Researcher: The target is a papain-family peptidase C1A domain protein from Prunus, with this sequence: MAASQTVSINGYKDVPKNDENAMLQAVANQPISVAIDASGSTFQFYSSGVFTGTCGINLDHGVTAVGYGTSSDWTKYWLVKNSWGTGWGESGYVQRGIPAKEGLCGIAMEASYPTK

The starting binder is this nanobody: QVQLVESGGGSVQAGGSLRLSCVASGDISIIDMMGWFRQAPGKEREGVAALDRGGVPVYYADSVKGRFTVSLDNAKNTVYLQMNSLKPEDTALYYCAANYYRRLGGGYLKLEYYWGQGTQVTVSA

Here is the predicted structure of the unmutated complex.
Amino acid sequence: MAASQTVSINGYKDVPKNDENAMLQAVANQPISVAIDASGSTFQFYSSGVFTGTCGINLDHGVTAVGYGTSSDWTKYWLVKNSWGTGWGESGYVQRGIPAKEGLCGIAMEASYPTK
Amino acid sequence: QVQLVESGGGSVQAGGSLRLSCVASGDISIIDMMGWFRQAPGKEREGVAALDRGGVPVYYADSVKGRFTVSLDNAKNTVYLQMNSLKPEDTALYYCAANYYRRLGGGYLKLEYYWGQGTQVTVSA
């Protein structure tokens, strides 16, 4: 009466929600999928540097966080890959470590990574 | 309001060492990062080293990695910069800095800084 115990599948693991520290740990080991609110005009005009502008948390766009760092003016950032292809090409920098638990543009709200 | 008071600057020969200190006082609970910037004559001010709220180093300029160490004494609210193997290009006015998020309304947050007055470091060849 026991069903099949194991199926080999390519699954995902969620990063704890609204926890940029958990995101830092995950990104150190592999790229992670995140969702952001990309609907604001401030974000759509972003073309260079670290994005620090106004952003909501109404998630509507998937991007990949592939790294993190701190710029020479002490702005903390996520390095993200974005498929928009305008202004900032394949990559951009989104401010990290703001005092909102959701992160800028909601970047910490729905992070996950593939498991093997 | 946060006040930052630096000390420890001076003149040294190339290869020498100095230790800078910065005592923070006032409403220090609002601070996100603390550390050091520097400005050489005719150049833009640049970040040197920074700690996060937990006292963990999170930034070093490439030009100082392996030579400078930033650290925190929590009991004294004092941030240190140990500068070893100093070079003439390290000559600059060194500023203690602390940043915080200022709320601007509408959910917008802006990163702002408190600055010390600066302490001169001069490294002769």

How does it sit?

Modeller: Nothing here is measured in a lab; the structures and the effect of every mutation are computed predictions. Numbering runs sequentially along each chain, not by an antibody scheme.

The target's Trp74, on a strand, is surrounded by the binder's Met33, Phe37, Ala50, Tyr59 and Ala97. Binder Asp32 forms a salt bridge with target Lys76, and the backbones of binder Gly47 and Val58 hydrogen-bond to target Ser72 and Thr70. From CDR3, Tyr113 hydrogen-bonds to the backbone of target Asp73, while Tyr101, Tyr108 and Leu109 rest on target loops around Thr54 and Pro99.

Researcher: Do Met33Leu and Tyr108Arg make the binder less effective?

Modeller: No, it is predicted to be more effective, and this candidate becomes the current lead. In CDR1, leucine keeps methionine's packing against target Trp74 and Lys76, with a less flexible side chain. Arg108 only grazes target Thr54, where tyrosine lay against Gly53 and Thr54. The contacts don't explain the gain.

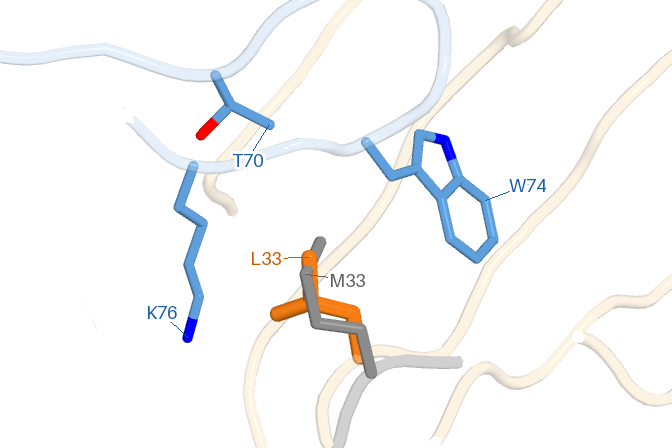
Met33Leu near target Thr70, Trp74 and Lys76, with the old side chain gray, the new one orange and the target's residues blue. Dashes in these pictures mark polar contacts in a single prediction; the text counts only contacts that most of the models share.

Researcher: How would you rate Asn99Leu with Tyr113Phe for affinity?

Modeller: Strongly negative, by prediction, with no reliable pose. In CDR3, Asn99 only brushed target Trp74, and leucine removes its polar amide. Phenylalanine lacks the hydroxyl Tyr113 can offer the backbone of target Asp73. Either loss of polarity could matter.

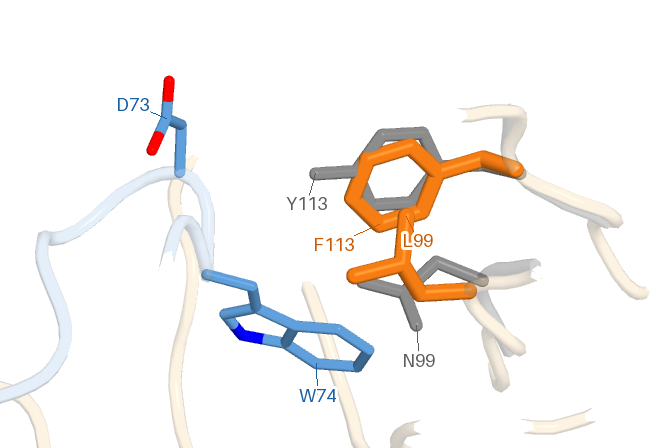
Tyr113Phe and Asn99Leu beside target Asp73 and Trp74.

Researcher: Is a candidate with Ala50Ile and Tyr59Thr likely to gain or lose affinity?

Modeller: It is expected to lose a great deal, and cannot be placed with confidence. Both positions are in CDR2. Ala50 sits against target Trp74, where a branched isoleucine may not fit. Threonine also has less reach than Tyr59, which covers target Thr70, Ser71, Ser72 and Trp74.

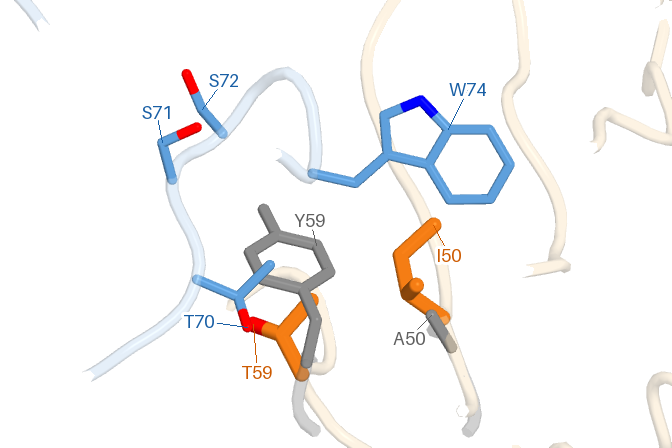
Tyr59Thr and Ala50Ile with target Thr70, Ser71, Ser72 and Trp74.

Researcher: If we swap in Leu109Tyr and Tyr113Lys, does the binder hold on differently?

Modeller: Yes, it is predicted to hold on better, and both mutations join the current lead. Tyr109 stays on target Pro99, and aromatic rings generally pack well against proline. Lys113 keeps the hydrogen bond to the backbone of target Asp73 and adds packing on Trp74. Binder Asn99 now lies against that tryptophan and hydrogen-bonds to its backbone, while binder Val58 gains packing on target Thr70. The credit belongs to the pair.

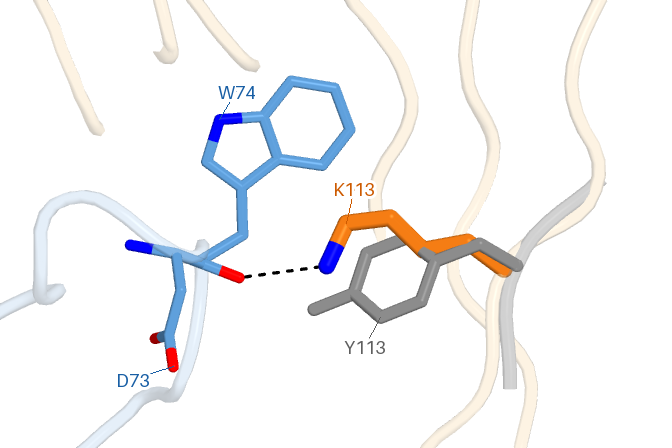
Tyr113Lys beside target Asp73 and Trp74.

Researcher: Would you label Tyr59Lys with Tyr101Thr a gain, a loss or neutral?

Modeller: A large predicted loss, with no dependable pose. In the current lead, Tyr101 lies on target Ile98 and Pro99 and hydrogen-bonds to the backbone of Gly97. Threonine is probably too short to cover that loop, and Lys59 brings a charge near target Trp74. Either could be responsible.

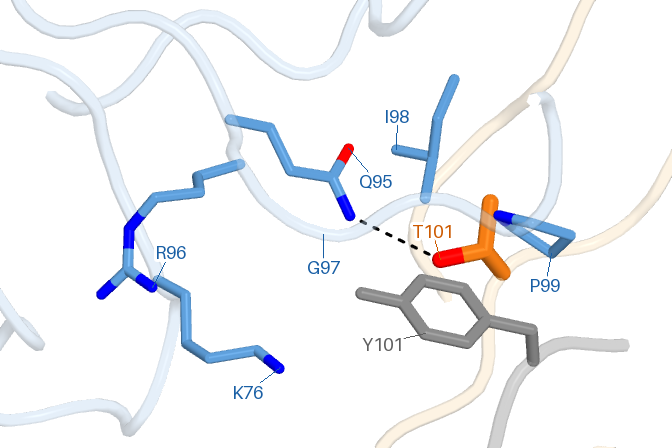
Tyr101Thr near target Gly97, Ile98 and Pro99.

Researcher: Do Gly35Lys and Tyr101Phe make it less effective?

Modeller: Yes, far less in the prediction, which settles on no convincing complex. Gly35, in CDR1, just touches target Trp74, so a long, charged side chain may have nowhere to go. Phe101 keeps the ring but cannot make tyrosine's hydrogen bond to target Gly97.

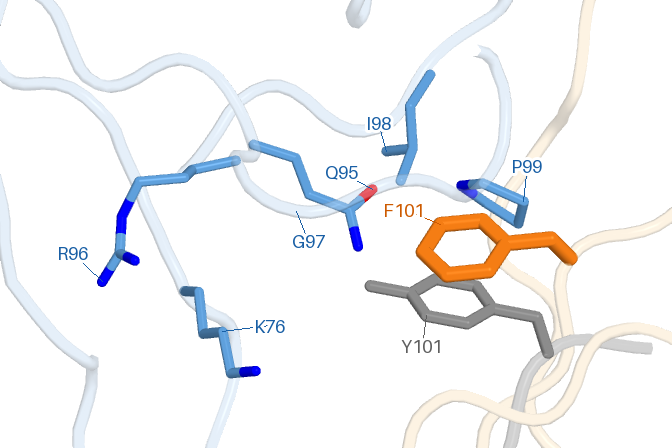
Tyr101Phe alongside target Gly97, Ile98 and Pro99.

Researcher: How do Ala97Tyr and Tyr109Arg rate?

Modeller: Very negative for predicted affinity, and the binder's placement becomes uncertain. Ala97, in CDR3, is another small residue against target Trp74, and a tyrosine could crowd it. Arg109 meanwhile replaces the ring on target Pro99 with a flexible, charged chain.

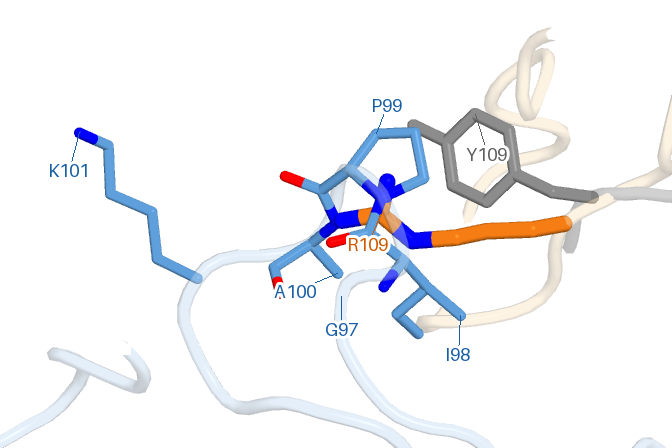
Tyr109Arg, laid onto the current lead's pose, near target Ile98, Pro99 and Ala100.

Researcher: Should Tyr59Val with Tyr101Phe gain or lose affinity?

Modeller: Likely neither; predicted affinity holds, and the current lead stays. Val59 gives up tyrosine's broad coverage and only skims target Ser71 and Trp74. Phe101 loses the hydrogen bond but packs along target Gly97, Ile98 and Pro99, and binder Leu111 gains contact with target Thr75. Since Phe101 is tolerated here, Gly35Lys looks the likelier cause of that earlier loss.

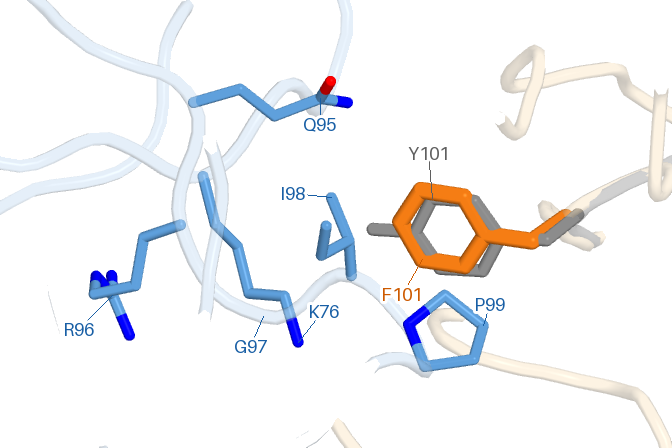
Tyr101Phe with target Gly97, Ile98 and Pro99.

Researcher: If we swap in Leu33Gln and Asn99Ile, does its hold change?

Modeller: Yes, the modelled hold weakens sharply, leaving no trustworthy pose. Glutamine puts a polar group where Leu33 packs against target Trp74 and Lys76. Isoleucine removes the amide of Asn99, a residue that hydrogen-bonds to the backbone of target Trp74. Both plausibly disturb the tryptophan's surroundings.

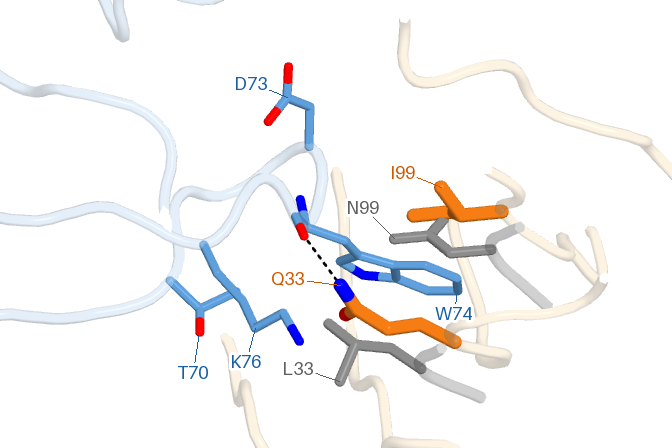
Leu33Gln and Asn99Ile around target Asp73, Trp74 and Lys76.

Researcher: Is Gly35Ala with Tyr101Asp a gain, a loss or neutral?

Modeller: A heavy computed loss, without a credible binding position. Alanine adds only a methyl near target Trp74, though space may be tight. Asp101 offers a short, charged side chain to the nonpolar target Ile98 and Pro99, which could be costly by itself.

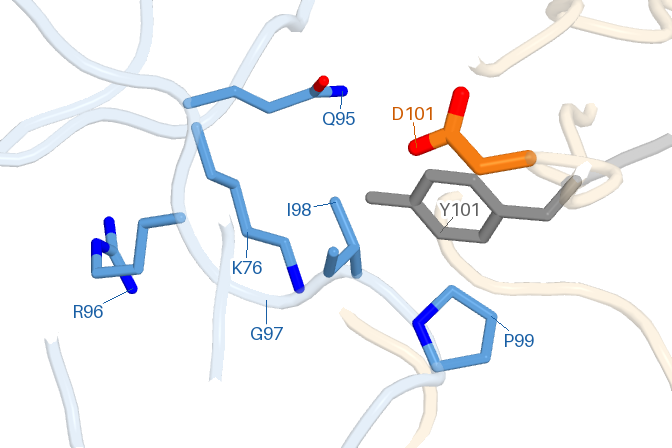
Tyr101Asp, laid onto the current lead's pose, near target Gly97, Ile98 and Pro99.

Researcher: Do Tyr101Phe and Arg108Asn render the binder less effective?

Modeller: No, it is predicted to bind better, making this the current lead. Phe101 again trades the hydrogen bond to target Gly97 for packing along Gly97, Ile98 and Pro99, suggesting that the ring matters more than the hydroxyl. The compact Asn108 settles against target Thr54, which arginine hardly reached. Neither mutation's share is isolated.

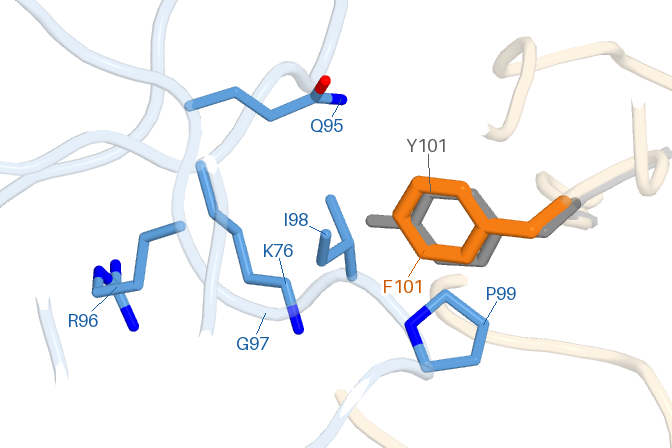
Tyr101Phe next to target Gly97, Ile98 and Pro99.

Researcher: Are Asn99Gly and Tyr109Thr positive, negative or null for affinity?

Modeller: Markedly negative, as modelled, with the pose in doubt. Glycine removes the side chain that Asn99 sets against target Trp74 and may loosen CDR3. Threonine offers target Pro99 less nonpolar surface than tyrosine or the original leucine.

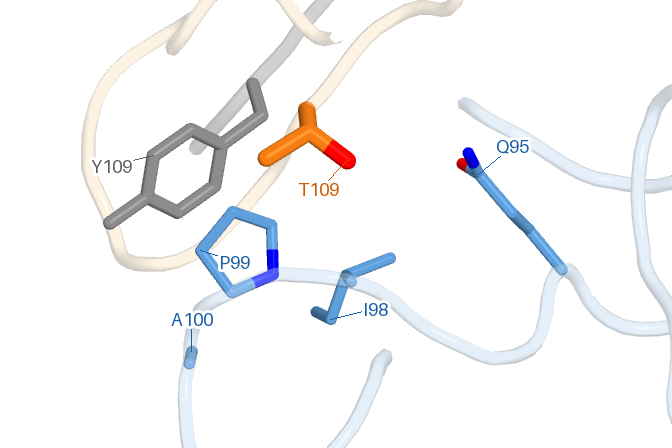
Tyr109Thr near target Ile98, Pro99 and Ala100.

Researcher: Would Leu111Met with Lys113Tyr gain or lose affinity?

Modeller: Probably neither; predicted affinity is about level, so the current lead stands. Met111, in CDR3, reaches target Trp74 as well as Thr75. Tyr113 keeps the bond to the backbone of target Asp73 but loses lysine's packing on Trp74. Binder Tyr59 also slips off that tryptophan, and Asn99 loses its hydrogen bond. Possibly in compensation, binder Gly47 and Asn108 bond to the backbones of target Ser72 and Cys55, and Tyr109 reaches target Ala100.

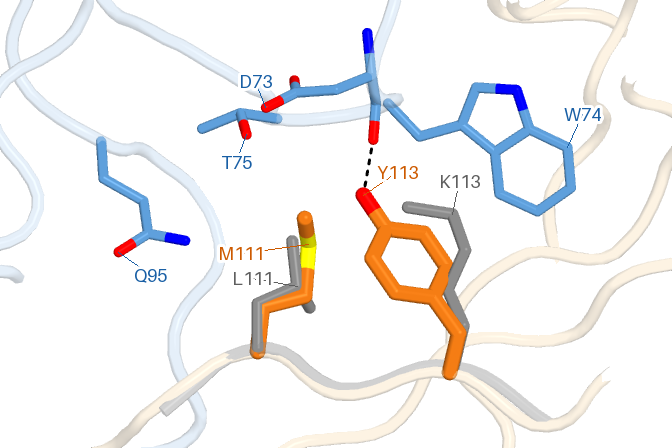
Leu111Met and Lys113Tyr with target Asp73, Trp74 and Thr75.

Researcher: If we swap in Leu33Phe and Phe101Trp, does it hold on any differently?

Modeller: Yes, it is predicted to hold much more weakly, although it still finds a pose. Phe33 meets target Trp74 and Lys76, as leucine did. Trp101 stays on target Ile98 and Pro99, exchanging Gly97 for Gln95. Such similar contacts don't explain the drop, though the bulkier rings may fit poorly.

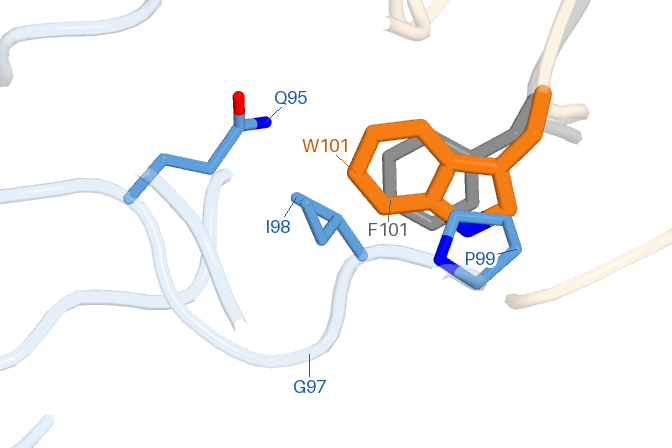
Phe101Trp among target Gln95, Gly97, Ile98 and Pro99.

Researcher: What label do Tyr59Thr and Lys113Tyr get?

Modeller: Neutral for predicted binding, so neither is kept. Thr59 retains only target Thr70, and Tyr113 keeps the bond to target Asp73 without packing on Trp74. Binder Asn99 loses its contacts with that tryptophan, and Val58 its hydrogen bond to target Thr70, while Asn108 gains one to the backbone of target Cys55. Tolerance of Thr59 points to Ala50Ile in the earlier loss, although the background differs.

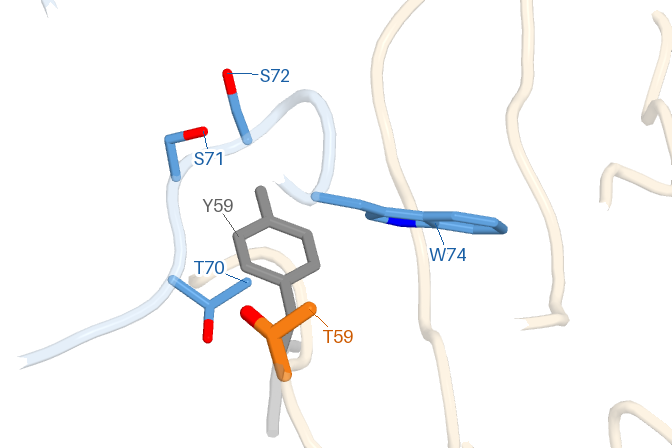
Tyr59Thr beside target Thr70, Ser71, Ser72 and Trp74.

Researcher: Do Gly35Val and Gly107Ala make it less effective?

Modeller: Yes, predicted binding falls steeply, and no firm pose emerges. Valine may crowd target Trp74. Gly107 has no consistent contact with the target, but glycine permits backbone shapes that alanine resists, so CDR3 could be affected too.

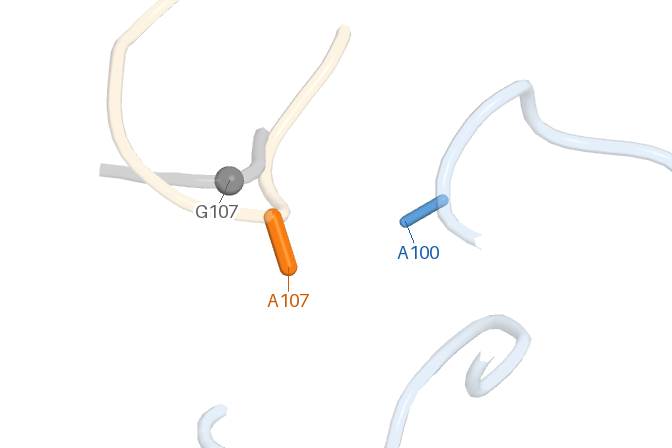
Gly107Ala near target Ala100.

Researcher: Which design comes out best overall?

Modeller: The current lead, carrying Met33Leu, Tyr101Phe, Tyr108Asn, Leu109Tyr and Tyr113Lys. It is predicted to bind far better than the start, with moderate confidence in its interface.

Its sequence is: QVQLVESGGGSVQAGGSLRLSCVASGDISIIDLMGWFRQAPGKEREGVAALDRGGVPVYYADSVKGRFTVSLDNAKNTVYLQMNSLKPEDTALYYCAANYFRRLGGGNYKLEKYWGQGTQVTVSA

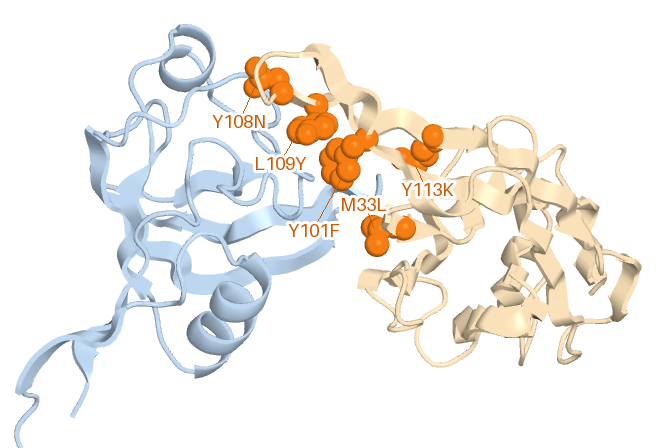
The whole final complex, with the target pale blue, the binder pale orange and the side chains that differ from the start as orange spheres.

Researcher: So what does this target want from a binder?

Modeller: The predictions favor a close fit around target Trp74. Binder Leu33 and Phe37 supply nonpolar packing, Gly35, Ala50 and Ala97 stay small, and Asn99 adds a hydrogen bond to the target's backbone. Alongside, binder Asp32 pairs with target Lys76, and position 113 appears to need a donor for the backbone of target Asp73, either lysine or tyrosine.

On the target loop from Gly97 to Pro99, they favor medium-sized rings, with Phe101 and Tyr109 in the best design. Binder Asn108 suits target Thr54, and leucine or methionine at 111 covers target Thr75. Despite its broad contacts, binder Tyr59 can shrink to valine or threonine in some combinations.

They argue against enlarging binder positions 35, 50 or 97, replacing Asn99, putting glutamine or phenylalanine at 33, using short polar residues or tryptophan at 101, or putting arginine or threonine at 109. Every candidate carries paired mutations, so each of these single-position lessons is an inference.